Client: My target is an outer membrane protein beta-barrel domain-containing protein from Chlamydiia: MNILKKIIITLLLSASTAGLYGEEQVTNNYNYAGFGAGLPTLLSLKIGHREQVGHHGFEYGVGITPLIVVTEFHGFASYLYYPKPNLDSQTYLGVGLKAGGFMRKHHGKFGYVAPGFLIGKEFVTNTGSRRFMQVAVGVGAQTKKGFKNFSSISFSYGFAF

My starting design is a 63-residue minibinder: DDDDEDDKFDTLLFLAGVIGAAKIALEYYENDDDLDDEEKEAFRIAYLISVTIAIKAMIKTLN

Structure prediction before any mutation:
Amino acid sequence: MNILKKIIITLLLSASTAGLYGEEQVTNNYNYAGFGAGLPTLLSLKIGHREQVGHHGFEYGVGITPLIVVTEFHGFASYLYYPKPNLDSQTYLGVGLKAGGFMRKHHGKFGYVAPGFLIGKEFVTNTGSRRFMQVAVGVGAQTKKGFKNFSSISFSYGFAF
Amino acid sequence: DDDDEDDKFDTLLFLAGVIGAAKIALEYYENDDDLDDEEKEAFRIAYLISVTIAIKAMIKTLN
Repeated sequence: MNILKKIIITLLLSASTAGLYGEEQVTNNYNYAGFGAGLPTLLSLKIGHREQVGHHGFEYGVGITPLIVVTEFHGFASYLYYPKPNLDSQTYLGVGLKAGGFMRKHHGKFGYVAPGFLIGKEFVTNTGSRRFMQVAVGVGAQTKKGFKNFSSISFSYGFAF
Repeated sequence: DDDDEDDKFDTLLFLAGVIGAAKIALEYYENDDDLDDEEKEAFRIAYLISVTIAIKAMIKTLN
């Protein structure tokens, strides 16, 4: 039933890793934990996974803001582009999507979707720990009646585990 | 090496930026009349947690 889609996805991933020119490509993947500060959540804690083949990367994960009176939960996925791949220290740009919800003790619940852009730097410390820092900006839309837009900005720092 | 020192400097500057961003967000919510006192207190706590995590990450970067 989805076997053709699985084959196509596998071939696309293989073509991305192999390259038509036969050059060896930078490859990496890792899990990470991170935190961020910004709007609208002030504090965000994340766990995610990031993959890279050459210039191309993909990440996905979940994040929360675990304040008792205000709680937020979301999933995210992003495409990353590394102009100069270098696993020791590399800059990246990205586009991504965040979708989740807010639960406020006195104001009910609502969901949201927020496409956005990000820029970041990923590197390995002298102790071998992989880290990243990034800034993301986006525009979100709430899914409750009256459809309200909001701007988001986030400064995130992450570390691989 | 030069790359390692650049990464360290960039990390410290970025984490200072995280603290600044958290402070700006806190001020935004302190001035929001639609938030009640419990919600404003929750954001004060979130700010303190953010600053604490950022400072611990700075200390780790300096060692």

Where does it sit?

Consultant: Its two helices lie across the target's strands, covering a hydrophobic surface that includes F35, L39, L43, M133, F155 and Y157. Acidic binder residues meet the target's K121 at one end and its R104 and K105 at the other. All the structures and binding effects here are computed predictions, with no laboratory measurement behind them.

Client: Taking the best design so far as the parent sequence, what does E39Q do?

Consultant: It is predicted to destabilize the complex greatly. The binder's E39, in helix 2, rests against the target's V69 and V70 and forms a salt bridge with R104. Glutamine has a similar size without the charge, and the mutant cannot be placed reliably, which suggests that the charge matters.

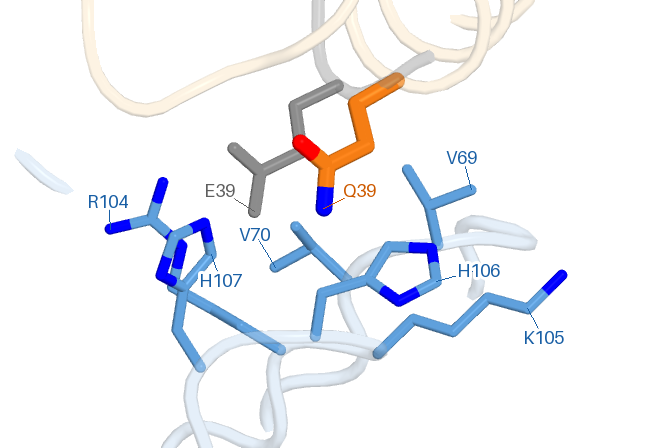
E39Q near target V69, V70 and R104, with the old side chain gray, the new one orange and target residues blue. The close-ups each come from a single predicted structure, whose polar contacts are dashed; the discussion ignores those that don't recur across predictions.

Client: And E38V/E39T?

Consultant: That is expected to hurt badly. The binder's E38 pairs with the target's K105 and hydrogen-bonds to H106. With both glutamates replaced by short, branched, neutral residues, no dependable binding mode emerges, plausibly because their salt bridges are gone.

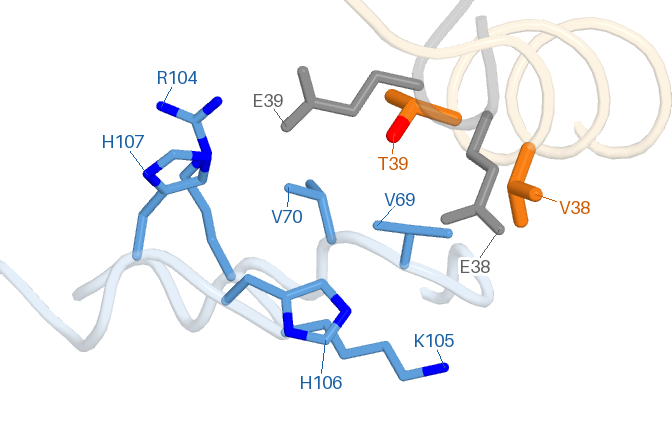
E38V/E39T beside target V69, V70, R104, K105 and H106.

Client: What about Y29L/I53R?

Consultant: Strong destabilization is predicted. In helix 1, Y29 lies against the target's L39 and P40 and hydrogen-bonds to the P40 backbone, which a leucine side chain cannot do. In helix 2, arginine puts a charge where I53 meets the target's F35. Either could explain why the binder's placement becomes uncertain.

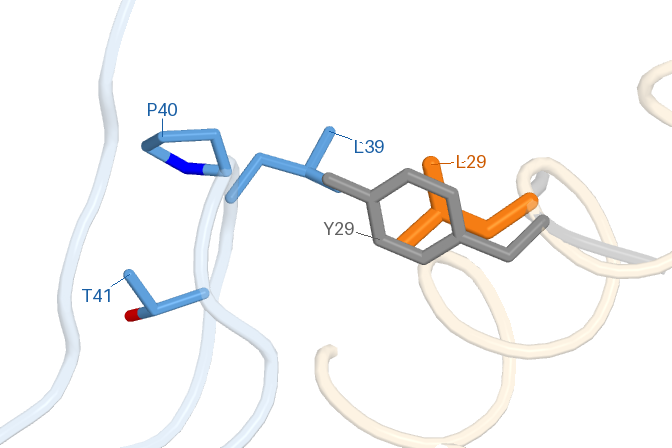
Y29L overlaid on the parent's pose, by target L39, P40 and T41.

Client: How does F14Y/Y47E fare?

Consultant: It is expected to hurt severely, leaving no convincing pose. The binder's F14 nestles among the target's M133, Q134, F155, S156 and Y157, where an added hydroxyl may be hard to bury. Y47 only grazes the target's L42, but glutamate there could also be responsible.

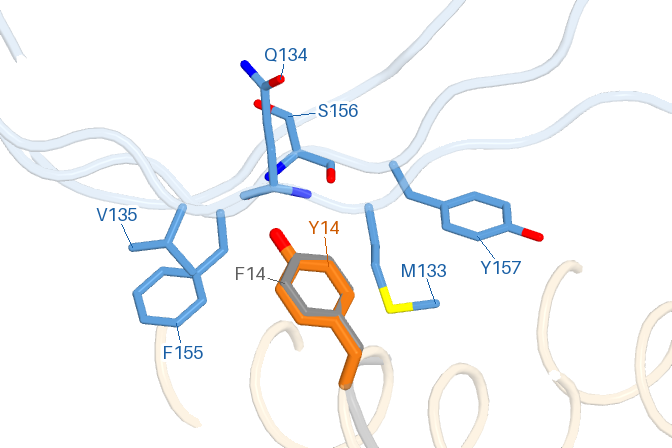
F14Y overlaid on the parent's pose, among target M133, Q134, F155, S156 and Y157.

Client: What happens with I53L/K60E?

Consultant: This pair is predicted to stabilize the complex, and it enters the parent sequence. L53 keeps isoleucine's contact with the target's F35, while the binder's V18 loses its own. Position 60 only brushes the target's R131, before and after. Glutamate may suit that positive neighbor better, but the contacts don't explain the gain.

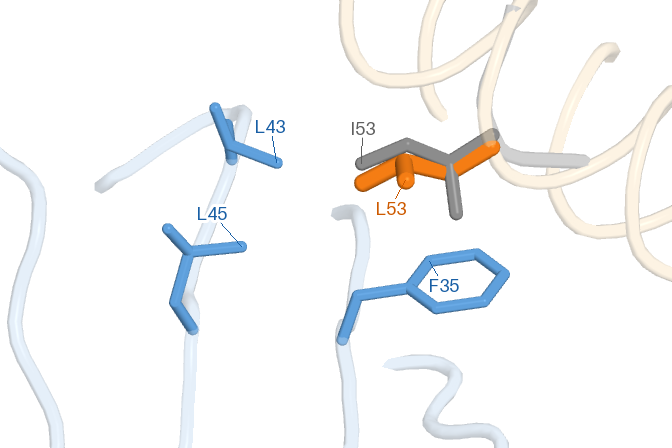
I53L with target F35, L43 and L45.

Client: And E39N/E60Q on that background?

Consultant: It is expected to hurt, so the parent sequence stays. The shorter, neutral N39 loses the salt bridge to the target's R104 and scarcely reaches V69 and V70. Q60 remains peripheral. Position 39 seems the likelier cause, though the mutations aren't separated.

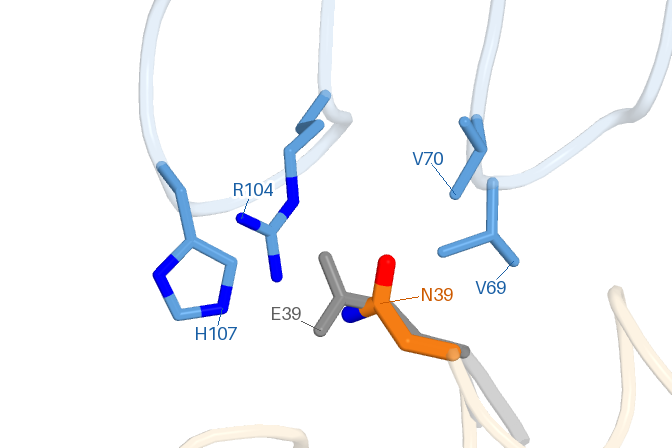
E39N near target V69, V70, R104 and H107.

Client: What does D3K do?

Consultant: It is expected to help, and it is carried forward. D3, at the start of helix 1, has no consistent partner. Lysine reaches the target's D88, lying against it and hydrogen-bonding to the backbones of D88 and V124. A long, positive side chain probably suits this acidic spot.

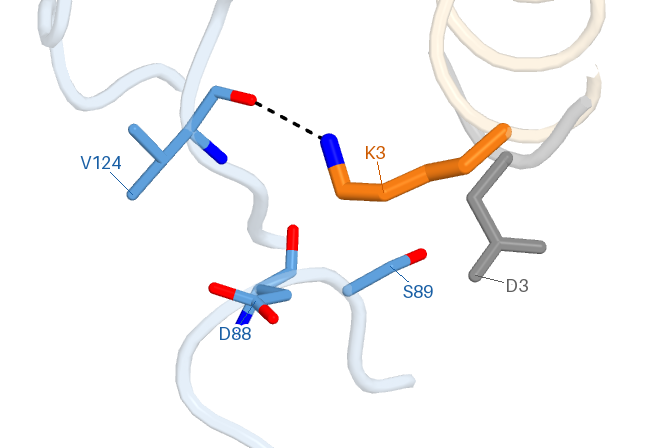
D3K beside target D88, S89 and V124.

Client: How about A46W/A57G?

Consultant: The prediction is a much less stable complex. In helix 2, A46 fits against the target's L43 and L67. Tryptophan also reaches L45, T65 and P66 and bonds to the L43 backbone, but the binder's I49 and V18 lose contacts, and G57 lets go of the target's Y157. The bulky ring may displace the binder, and glycine may weaken the helix.

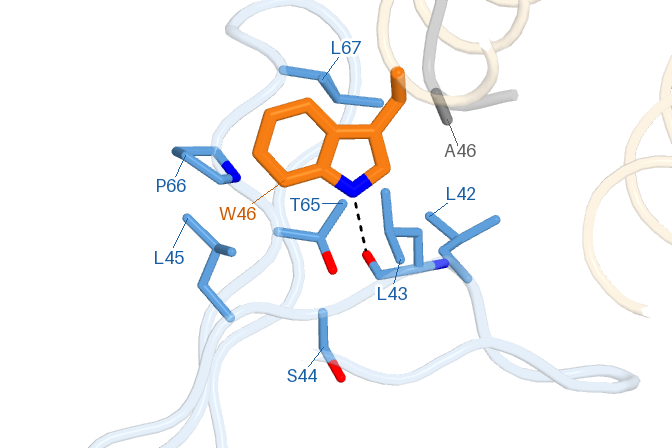
A46W among target L43, L45, T65, P66 and L67.

Client: What is the outlook for D7W?

Consultant: It is predicted to destabilize the complex. D7, in helix 1, forms a salt bridge with the target's K121 and touches F123. Tryptophan keeps F123 and adds T125 and N126, but the bridge disappears, as do the contacts of the binder's K3. The additions apparently don't compensate.

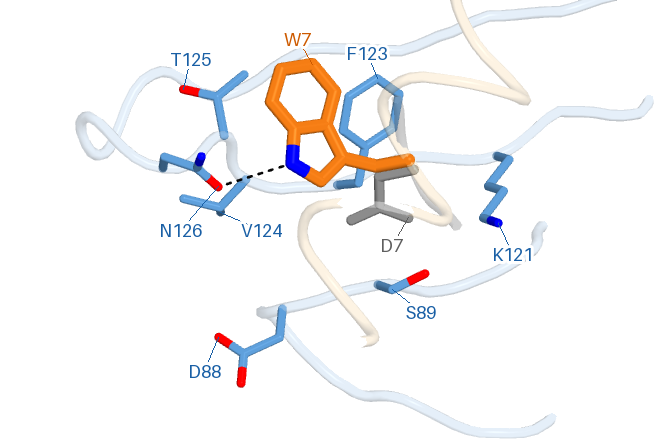
D7W near target K121, F123, T125 and N126.

Client: And T11Y?

Consultant: That is expected to hurt a great deal. The binder's T11 sits against the target's Y157, and with tyrosine there the complex has no trustworthy arrangement. There is probably too little room for a ring.

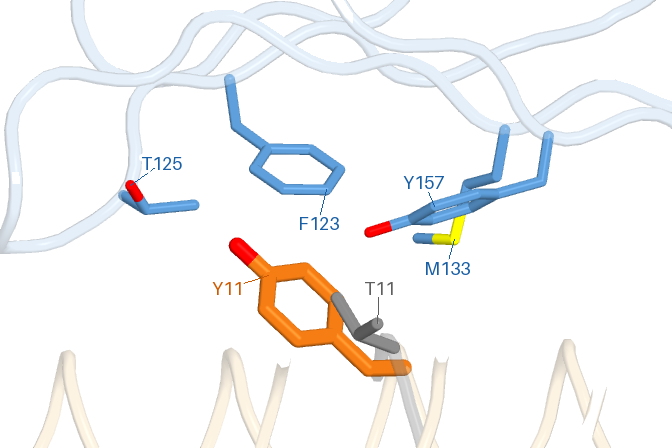
T11Y with target F123, T125, M133 and Y157.

Client: What about D36E/E39D?

Consultant: Destabilization is predicted, although both charges are kept. In the binder's loop, E36 loses aspartate's hydrogen bond to the target's H106. D39 still pairs with the target's R104 but no longer rests on V69. Side-chain length seems to matter at one or both positions.

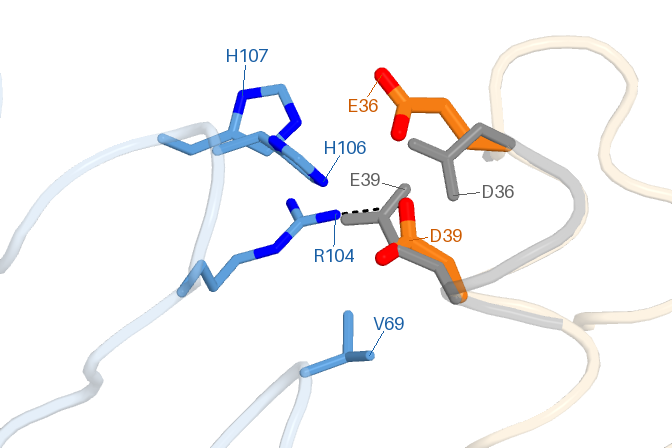
D36E/E39D beside target V69, R104, H106 and H107.

Client: How does F14G/I49W do?

Consultant: It is predicted to destabilize the complex sharply, and its docking is unresolved. Glycine removes the ring that fills the space around the target's M133 and F155, while tryptophan adds bulk where I49 meets the target's L43. A cavity, crowding or both could be to blame.

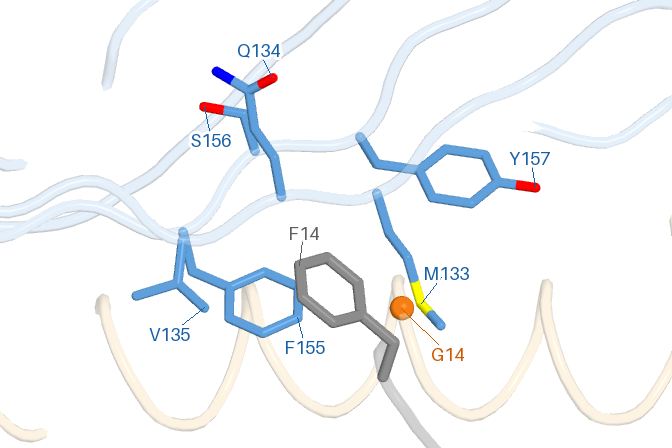
F14G among target M133, Q134, F155, S156 and Y157.

Client: And L15F/Y28V?

Consultant: This mutant is expected to hurt substantially. In helix 1, F15 keeps the target's Y157 and gains F35, but V28 no longer reaches the target's L39. Despite new contacts around the binder's loop, T11 leaves the target's Y157 and E38 loses its bridge to the target's K105, suggesting a poorer overall fit.

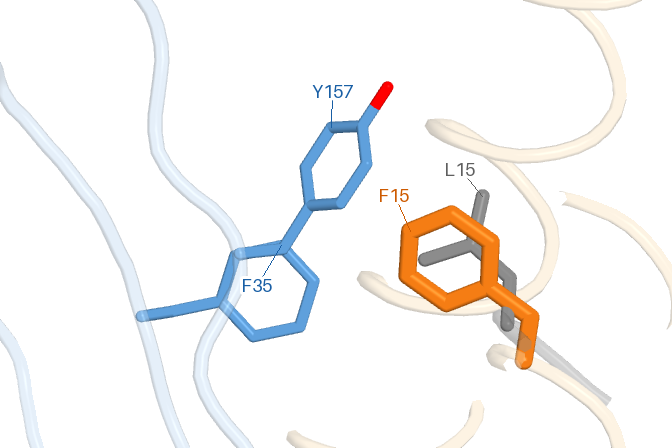
L15F with target F35 and Y157.

Client: What does D7E/E38Q give?

Consultant: A less stable complex is predicted. E7 still touches the target's F123 but loses the K121 salt bridge, and Q38 makes a hydrogen bond to the target's K105 in place of a bridge. The binder's K3 also disengages. Weaker charge pairing at both ends is a plausible reason.

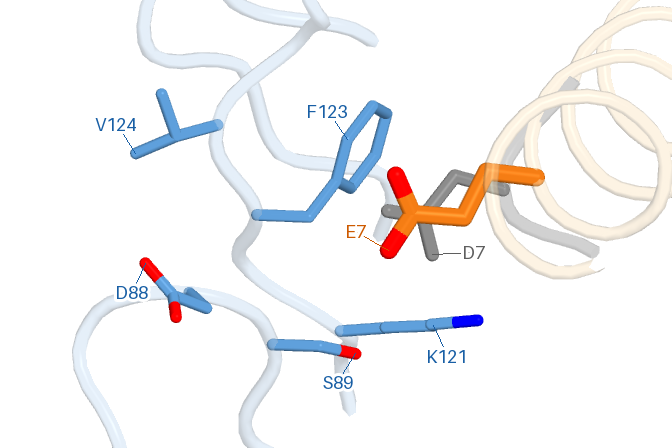
D7E near target D88, K121, F123 and V124.

Client: And D7E alone?

Consultant: It too is expected to hurt. Here E7 keeps the target's K121 and F123 and even adds a hydrogen bond to S89. Yet K3 again loses the target's D88 and V124, as in every position 7 mutant, so larger residues may disturb how the start of helix 1 sits.

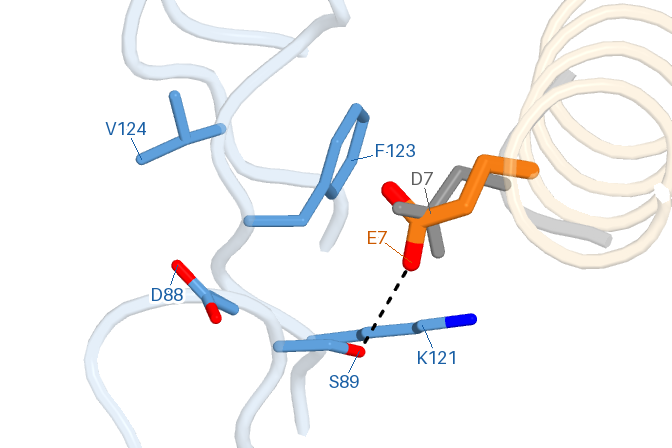
D7E with target D88, S89, K121, F123 and V124.

Client: What about E38F/A54P?

Consultant: It is predicted to destabilize the complex heavily. F38 cannot form the salt bridge to the target's K105 and hardly meets V69, while neighboring E39 loses its bridge to the target's R104. P54 still contacts the target's F35, but proline may distort helix 2.

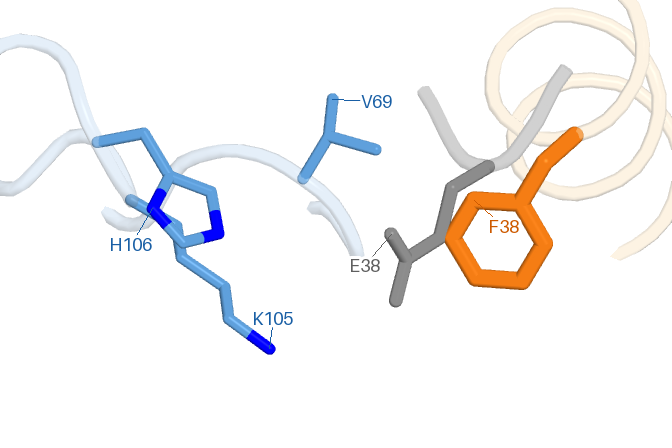
E38F beside target V69, K105 and H106.

Client: How does V18T/S50V fare?

Consultant: It is expected to help, and it becomes the parent sequence. In helix 2, S50 only skims the surface, whereas valine settles against the target's A37 and L43. T18 keeps the contact with the target's F155. The backbone of the binder's D34 gains a hydrogen bond to the target's H107, while K3 loses its bond to the target's D88. Better hydrophobic filling at position 50 is a reasonable inference, though neither mutation appears alone.

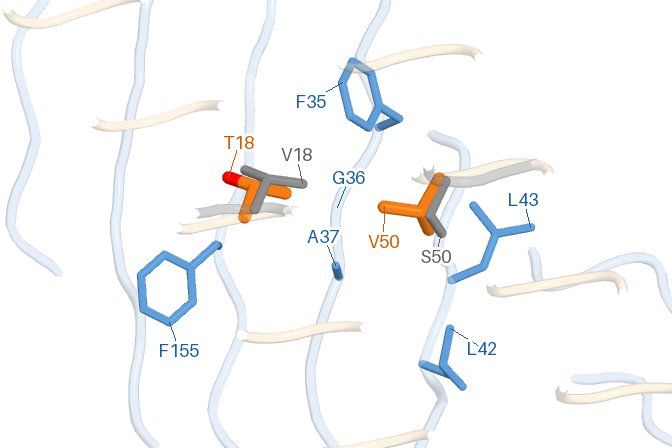
V18T/S50V near target F35, A37, L43 and F155.

Client: Which design comes out best overall?

Consultant: The one carrying D3K/V18T/S50V/I53L/K60E, predicted to form a far more stable complex than the start, with a confidently modelled interface: DDKDEDDKFDTLLFLAGTIGAAKIALEYYENDDDLDDEEKEAFRIAYLIVVTLAIKAMIETLN

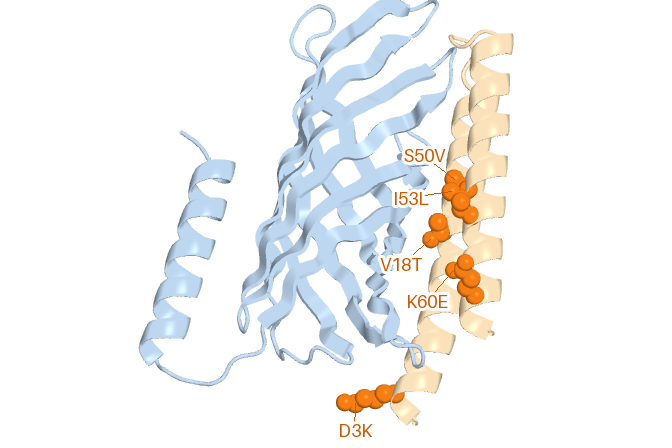
The whole final complex, with the target pale blue, the binder pale orange and the mutated side chains as orange spheres.

Client: So what does this target want from a binder?

Consultant: The predictions favor a closely fitted hydrophobic center. On helix 1, that means F14 by the target's M133 and F155, T11 and L15 on its Y157, and tyrosines 28 and 29 by its L39. On helix 2, they favor alanines at 46, 54 and 57, with aliphatic residues at 49, 50 and 53 covering the target's L43, A37 and F35.

At the ends, they favor acids: D7 and D10 for the target's K121, and E38 and E39 for its stretch from R104 to H107. In the best design, E39 bonds to the target's H107 in place of R104. Lysine is preferred to aspartate at binder position 3, although its contacts don't persist.

They disfavor neutralizing or resizing the acids at 7, 38 and 39, and placing a ring at 11. Paired mutants also caution against replacing F14, adding tryptophan to the center, or putting glycine or proline in the helices. A new contact is a poor guide if existing ones are lost to make it.